# Reshaping a minibinder against GrdX

The binder covers a stretch of helix near the C-terminus of GrdX, a protein from Oceanospirillales, together with a neighbouring loop. Nothing here has been assayed: the structures and all effects on binding are a model's predictions.

Target sequence: MNRNILIITNNPMVEAKLAAYNQQFCDNYEQVLLTVRDKIHGGAKLVTHPLSGSVKPGETPYRSVAIDDIEDDLDMQSLSMIESAIDRLYTMTRHGCRQYSQTVMDDFQLIDYNLLLTGLESVMSSKSCKA

Starting binder, 94 residues: HRKRKAYIITATPESYEELYELTYELLREAGFSEEEAKKLAKELIEKAKKEMEEYGLISVFEIKGGRIIGIFSHIFFNPYEGFKIKFNIIVIVN

Predicted structure:
Amino acid sequence: MNRNILIITNNPMVEAKLAAYNQQFCDNYEQVLLTVRDKIHGGAKLVTHPLSGSVKPGETPYRSVAIDDIEDDLDMQSLSMIESAIDRLYTMTRHGCRQYSQTVMDDFQLIDYNLLLTGLESVMSSKSCKA
Amino acid sequence: HRKRKAYIITATPESYEELYELTYELLREAGFSEEEAKKLAKELIEKAKKEMEEYGLISVFEIKGGRIIGIFSHIFFNPYEGFKIKFNIIVIVN
């Protein structure tokens, strides 16, 4: 199951704590979403929503997205969701992004990590606990 | 290295009243006084209602003592029931 999971993230905490998953590390929030879009055009499918846990991209500096890194036909639902997320990123950041202390930045890393982990556990638990 | 303590609940509350009670209880567990926990939980729930109406998802937080307190929804795919929504309530203190 998780051998097809690819985590695309700019979050150093996710990079460190979920090393058991295949990952692609990105420099920033925008690159995460654009990389996910590229993967979807190559046939991958979203496992987690690209705006999960936040509809306010300009308030959190971190984003992690899990995909099923396959080469299937283009999944229009995944494409629609990632295009909507990219549009929201640009709309919500056109006036700049909020600046935070390093402590709050670290807290946003924990929040992003925990939301991703909850989504992954819910997907994996639903399959593994379904006896 | 900085110390922190994170208090986290993952839940699927059936009402805003249940979401409030879970948030209040978590704030109390994290060491907030009764009065402060009531105020913060009320503020977070009022923000959450507005965000749900506007966006259909919840991502609300406050910064207290340089740390984040927040309520975040997440969406995941359940292969038997389709997309599902859960909430993470997160209280971080020094």
């Amino acid at each position: 199951m998780n051998r097809n999971i690819l985590i695309i993230t700019n979050n150093p905490m996710v990079e460190a704590k979920l090393a058991a998953y295949n990952q692609q590390f990105c420099d920033n929030y925008e690159q995460v979403l654009l990389t996910v879009r590229d993967k979807i055009h190559g046939g991958a499918k979203l496992v987690t929503h690209p705006l999960s846990g936040s509809v306010k991209p300009g308030e959190t500096p971190y984003r992690s997205v899990a995909i099923d890194d396959i080469e299937d036909d283009l999944d229009m639902q995944s494409l629609s969701m990632i295009e909507s997320a990219i549009d929201r990123l640009y709309t919500m950041t056109r006036h700049g992004c909020r600046q935070y202390s390093q402590t709050v930045m670290d807290d946003f890393q924990l929040i992003d990590y925990n939301l991703l982990l909850t989504g992954l556990e819910s997907v994996m638990s639903s399959k593994s606990c379904k006896a | 290295h900085r110390k922190r303590k994170a208090y986290i609940i993952t839940a699927t509350p059936e009402s805003y009243e249940e979401l409030y009670e879970l948030t209040y209880e978590l704030l109390r567990e994290a060491g907030f006084s009764e009065e402060e926990a009531k105020k913060l939980a009320k503020e977070l729930i009022e923000k959450a209602k507005k965000e749900m109406e506007e966006y259909g998802l919840i991502s609300v937080f406050e910064i207290k003592g340089g740390r984040i307190i927040g309520i975040f929804s997440h969406i995941f795919f359940n292969p038997y029931e389709g997309f599902k929504i859960k909430f993470n309530i997160i209280v971080i203190v020094n």

Each candidate changes the current lead, initially the starting binder, and is compared with it. Changed residues always belong to the binder.

## Along the helix and loop

Does I90->T weaken or strengthen the binder's association with the target? Neither, the model predicts. The strand 4 isoleucine rests against target I111, which the smaller threonine only grazes. That hydrophobic contact seems dispensable, and the current lead stands.

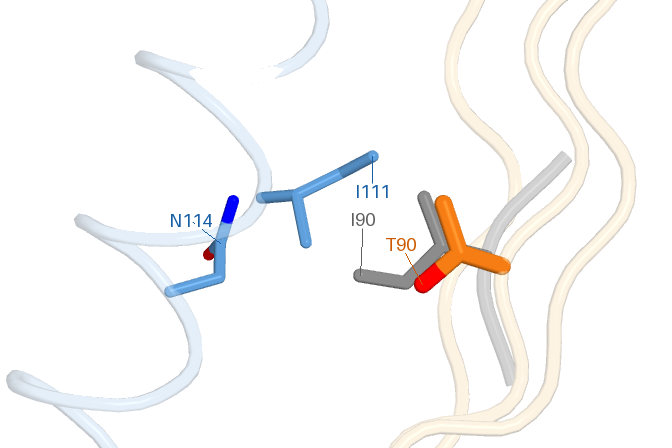
I90->T near target I111 and N114, with the old side chain gray, the new one orange and target residues blue. Only one of the repeated predictions is pictured each time, with dashes for its possible hydrogen bonds; the text goes by what most predictions agree on, which may be fewer bonds.

Does F72->Y leave the binder binding better or worse than the current lead? Worse, by prediction, so it is dropped. On strand 3, phenylalanine lies against target G53, I111 and L115; tyrosine keeps only the last two. Its hydroxyl may be hard to accommodate in this nonpolar spot.

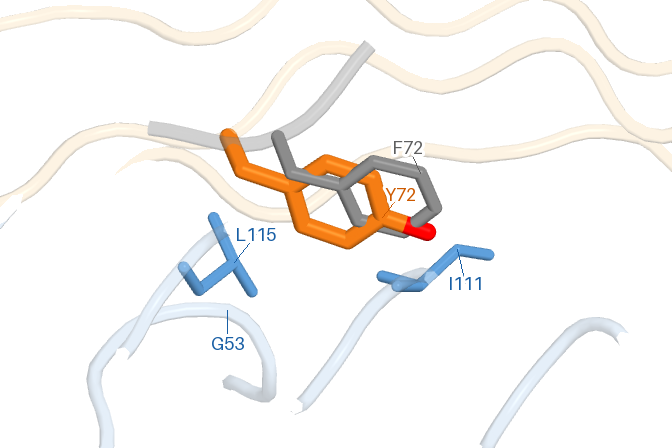
F72->Y with target G53, I111 and L115.

What verdict does S59->L earn? Unfavourable: predicted binding goes down. The loop serine hydrogen-bonds to the backbone of target G53. Leucine instead presses against target G53 and S54, and binder F72 loses touch with G53. A small polar residue probably fits better here, and serine stays.

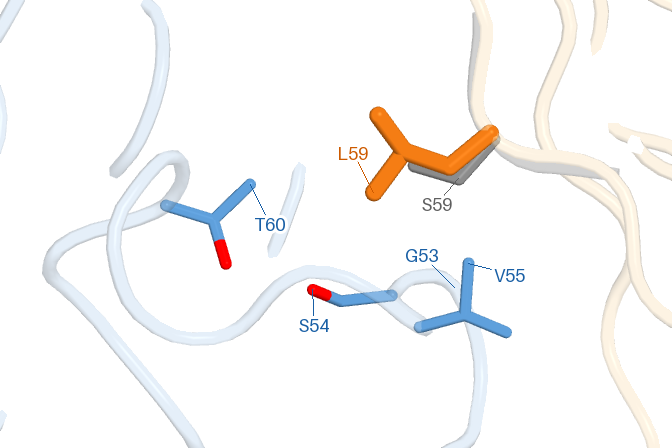
S59->L beside target G53, S54 and V55.

Would R67->L bind more weakly or more strongly? More weakly, the model expects. The strand 3 arginine lies against target T103 and forms a salt bridge with target D107, while leucine makes no lasting contact. Losing the charge pair is the likely cost, and arginine is kept.

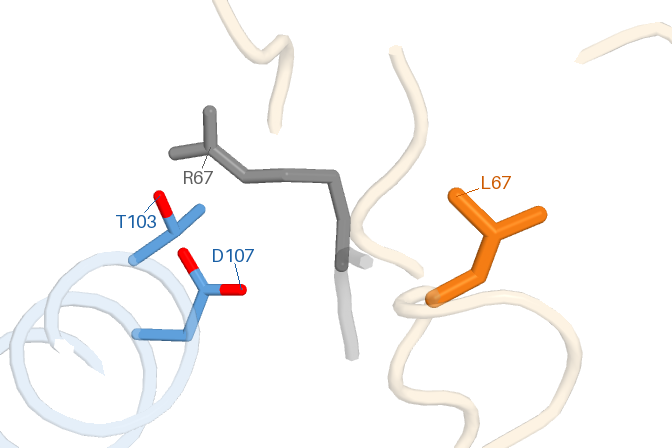
R67->L with target T103 and D107.

Does H74->S strengthen binding? Yes, in the prediction. Histidine on strand 3 touches target T118 and G119. Serine nestles against target L115 and T118 and hydrogen-bonds to the L115 backbone, while binder K86 also reaches T118. A short hydroxyl side chain plausibly lets the strand settle against the helix. This candidate becomes the current lead.

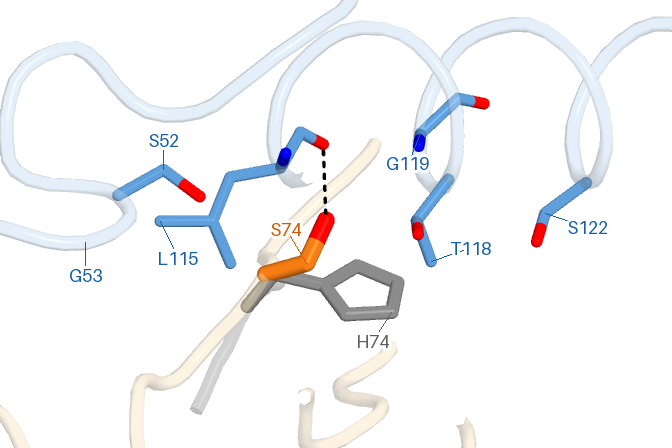
H74->S among target L115, T118, G119 and S122.

## Across the binder's strands

Does R4->A/I75->L/I90->Q weaken or strengthen the association? Neither, as modelled, so the current lead stands. Alanine gives up the loop arginine's contact with target T103 and its salt bridge to target D107. On strand 3, L75 preserves isoleucine's backbone hydrogen bonds to target H49 and S52. Q90 still touches target I111 and adds a hydrogen bond to target N114. Loss and gain may cancel, or each may matter little.

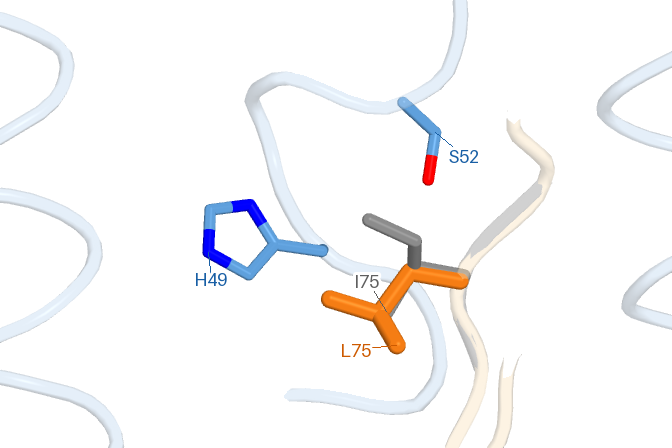
I75->L with target H49 and S52.

Does I68->L leave binding better or worse? Neither; predicted binding looks about equal. In the current lead this strand 3 isoleucine touches target D107, and leucine also reaches target F108 and I111. The two similar hydrophobic side chains seem interchangeable despite the extra contacts, and isoleucine stays.

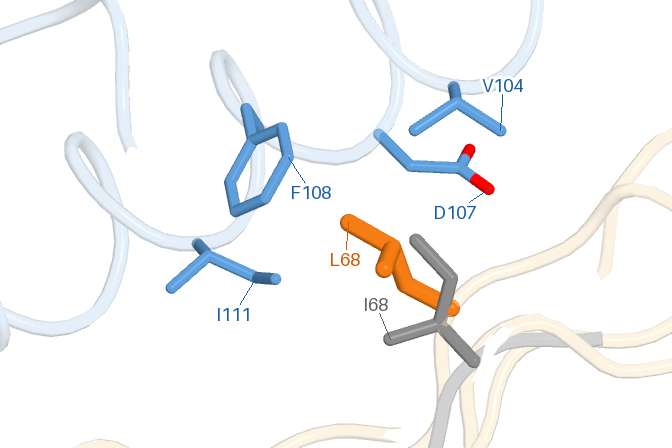
I68->L near target V104, D107, F108 and I111.

What is the verdict on I63->R? Neutral: predicted binding is flat. The strand 2 isoleucine sits against target Y100 and V104. Arginine keeps only Y100 and brings its positive charge near target R98. Perhaps its flexibility softens the repulsion, but the change is not adopted.

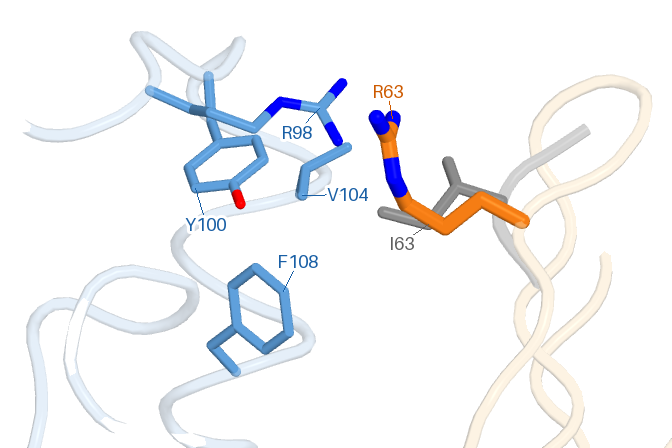
I63->R near target R98, Y100 and V104.

Would F76->T bind more weakly or more strongly? Probably neither; the model rates it roughly equal. Phenylalanine on strand 3 spans target T48, G119, S122 and V123, and threonine retains all but S122. Binder F77 picks up target T48, while binder I8 loses target N114. The ring appears optional, though it remains in the current lead.

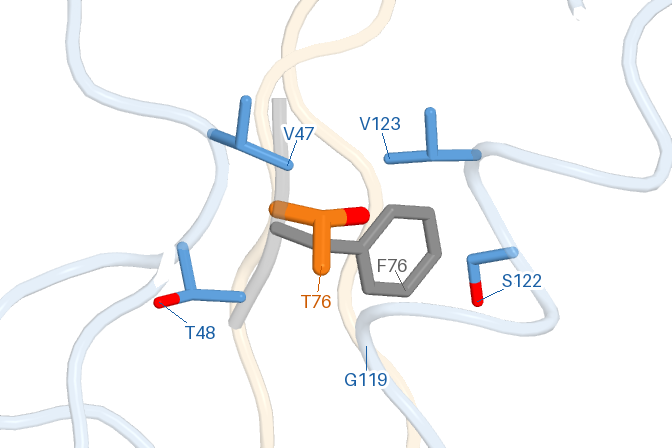
F76->T among target T48, G119, S122 and V123.

## Between the glycine loop and the helix

Does S59->W/F72->L/K86->L strengthen binding? No, predicted binding gets far weaker, and all three are discarded. Tryptophan trades serine's hydrogen bond to target G53 for contact with target S54 and K56. L72 no longer reaches target I111. On strand 4, L86 still touches target S122 but loses lysine's hydrogen bond to it and its contact with target T118. Any of these losses could contribute, and their shares cannot be separated.

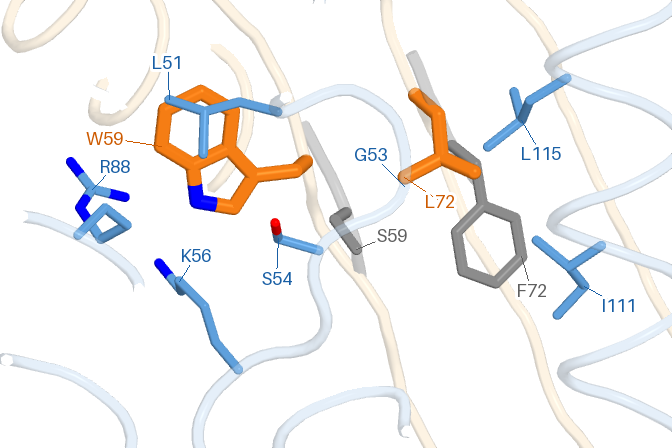
S59->W and F72->L with target G53, S54, K56, I111 and L115.

Does N88->P weaken or strengthen the association? It is predicted to weaken it greatly, so asparagine stays. That strand 4 residue touches target L115 and hydrogen-bonds to target T118, and proline does neither. Binder I75 also loses its backbone pairing with target H49, and binder S74 and F76 lose helix contacts. Proline, with its rigid ring and no backbone NH, probably distorts the sheet.

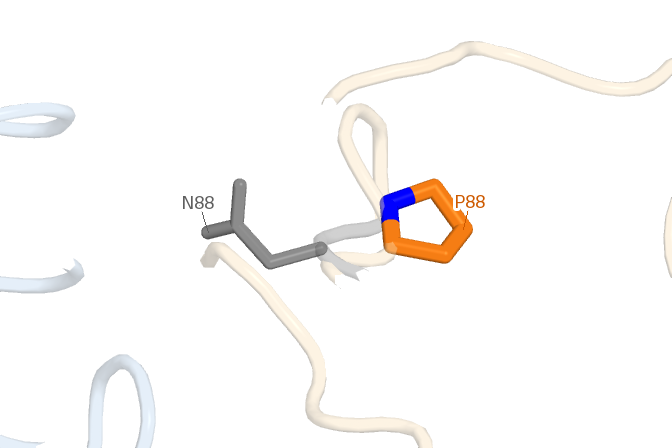
N88->P, with the old binder laid onto the new pose and no target residue close enough to draw.

Does S73->L leave binding better or worse? Better, by prediction, and it becomes the current lead. Both residues pair strand 3 with target G53 through the backbone. With leucine, the backbone also hydrogen-bonds to target S52, and binder Y55 meets target M92. The new side chain itself touches no target residue, so the benefit may be indirect, perhaps a steadier strand.

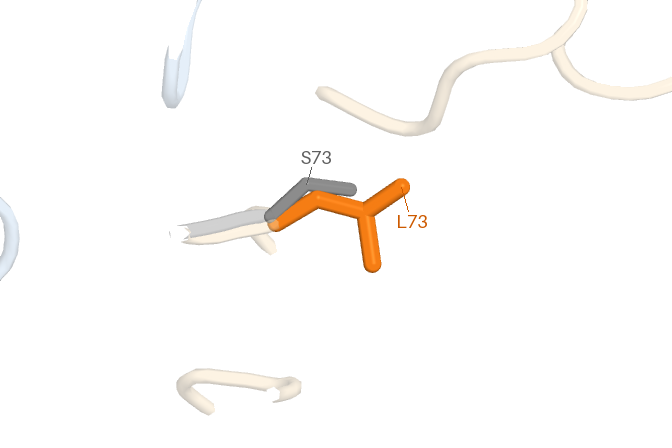
S73->L, with no target residue close enough to draw.

## Around the edges of the sheet

What verdict does E51->V/I63->Y/N88->L earn? Neutral: modelled binding is flat, and the current lead stands. Valine removes the salt bridge from helix 2 to target K56. Y63 keeps target V104 but loses target Y100. L88 exchanges the hydrogen bond to target T118 for packing against target N114, L115 and T118. The effects may offset one another, but position 88 apparently can do without its amide.

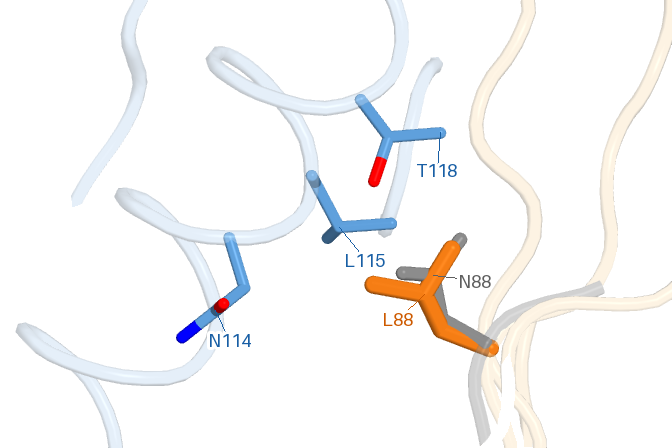
N88->L against target N114, L115 and T118.

Would R4->Y/F61->Y/I92->F bind more weakly or more strongly? More strongly, the model expects, and all three enter the current lead. Y4 only brushes target L110, giving up arginine's salt bridge to target D107 and hydrogen bond to the target D106 backbone. On strand 2, Y61 keeps target F108, swaps target E59 for V55, and gains hydrogen bonds to target R98 and Y100. On strand 4, F92 extends isoleucine's contact with target D107 to L110 and I111. Binder E54 also gains a salt bridge to target K56. The new hydroxyl and broader nonpolar cover are both plausible causes, but no change is tested alone.

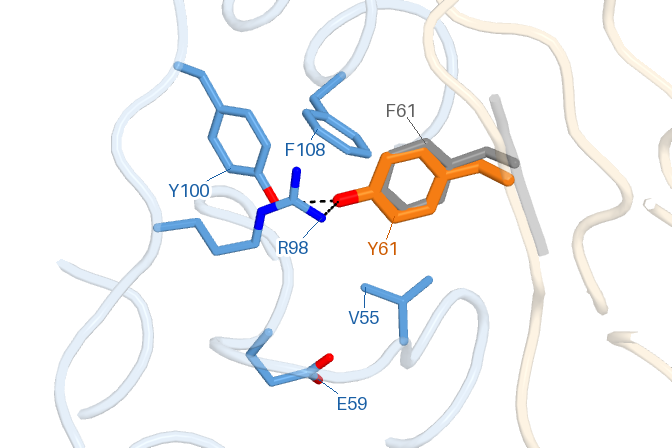
F61->Y among target V55, E59, R98, Y100 and F108.

## The middle of strand 3

Does L73->F strengthen binding? No, predicted binding gets far weaker, and leucine stays. The backbone pairing with target G53 survives, so contacts at this position do not explain the drop. Elsewhere, binder L57 loses target H49 and L51, and the salt bridge from binder E54 to target K56 breaks. The larger ring may displace neighbouring parts of the binder.

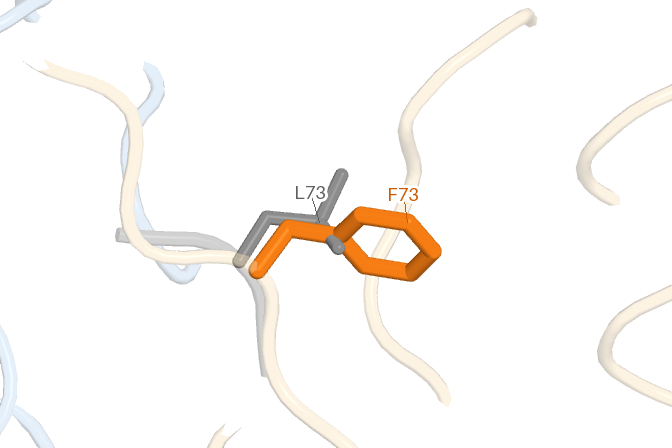
L73->F, with no target residue close enough to draw.

Does F72->I weaken or strengthen the association? It weakens it sharply in the model and is rejected. Phenylalanine bridges target I111 and L115, whereas isoleucine loses L115 and touches target G53 and V55 instead. The same contacts of binder L57 and E54 disappear again. Taken with the tyrosine result, this suggests the site suits a flat ring without a polar tip.

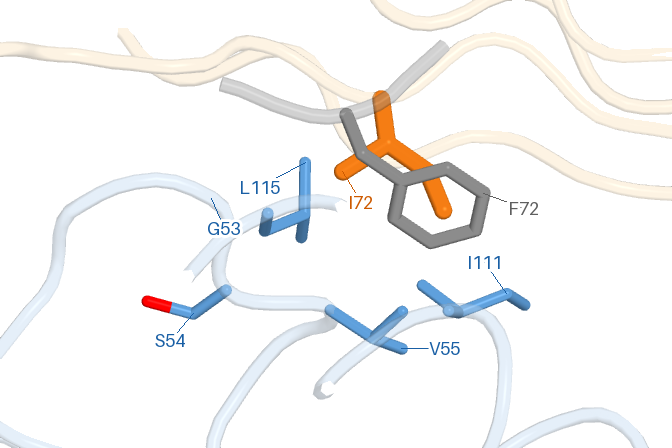
F72->I with target G53, V55, I111 and L115.

## What this surface asks of a binder

The best design carries R4->Y/F61->Y/S73->L/H74->S/I92->F. It is predicted to bind far better than the starting binder, and the model is confident in its interface.

Final sequence: HRKYKAYIITATPESYEELYELTYELLREAGFSEEEAKKLAKELIEKAKKEMEEYGLISVYEIKGGRIIGIFLSIFFNPYEGFKIKFNIIVFVN

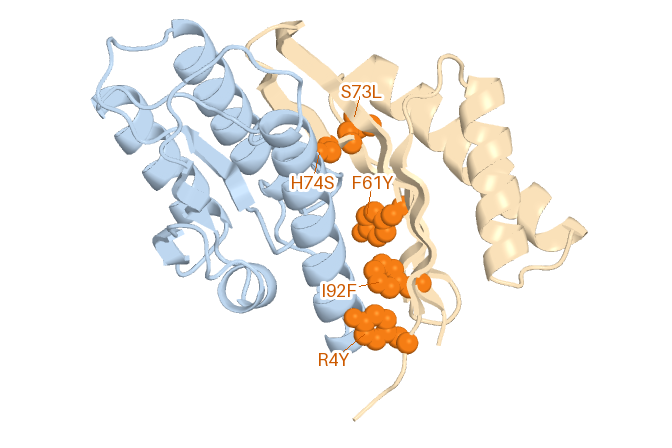
The final complex, with the target pale blue, the binder pale orange and side chains that differ from the start as orange spheres.

The predictions favor a binder whose strand 3 pairs its backbone with target V47, H49 and G53 while its side chains cover the helix. The best-supported binder residues are phenylalanine at 72 against target I111 and L115, a small hydroxyl at 74 beside the L115 backbone, and arginine at 67 opposite target D107. Serine is preferred at 59, beside the target loop, and medium-sized leucine at 73. Binder Y61 and F92 are favored as part of a set with Y4.

Binder positions 63, 68, 76 and 90 look tolerant of the substitutions tried. The predictions argue against proline at 88, bulky hydrophobic residues at 59, phenylalanine at 73, tyrosine or isoleucine at 72, and removing the charge at 67.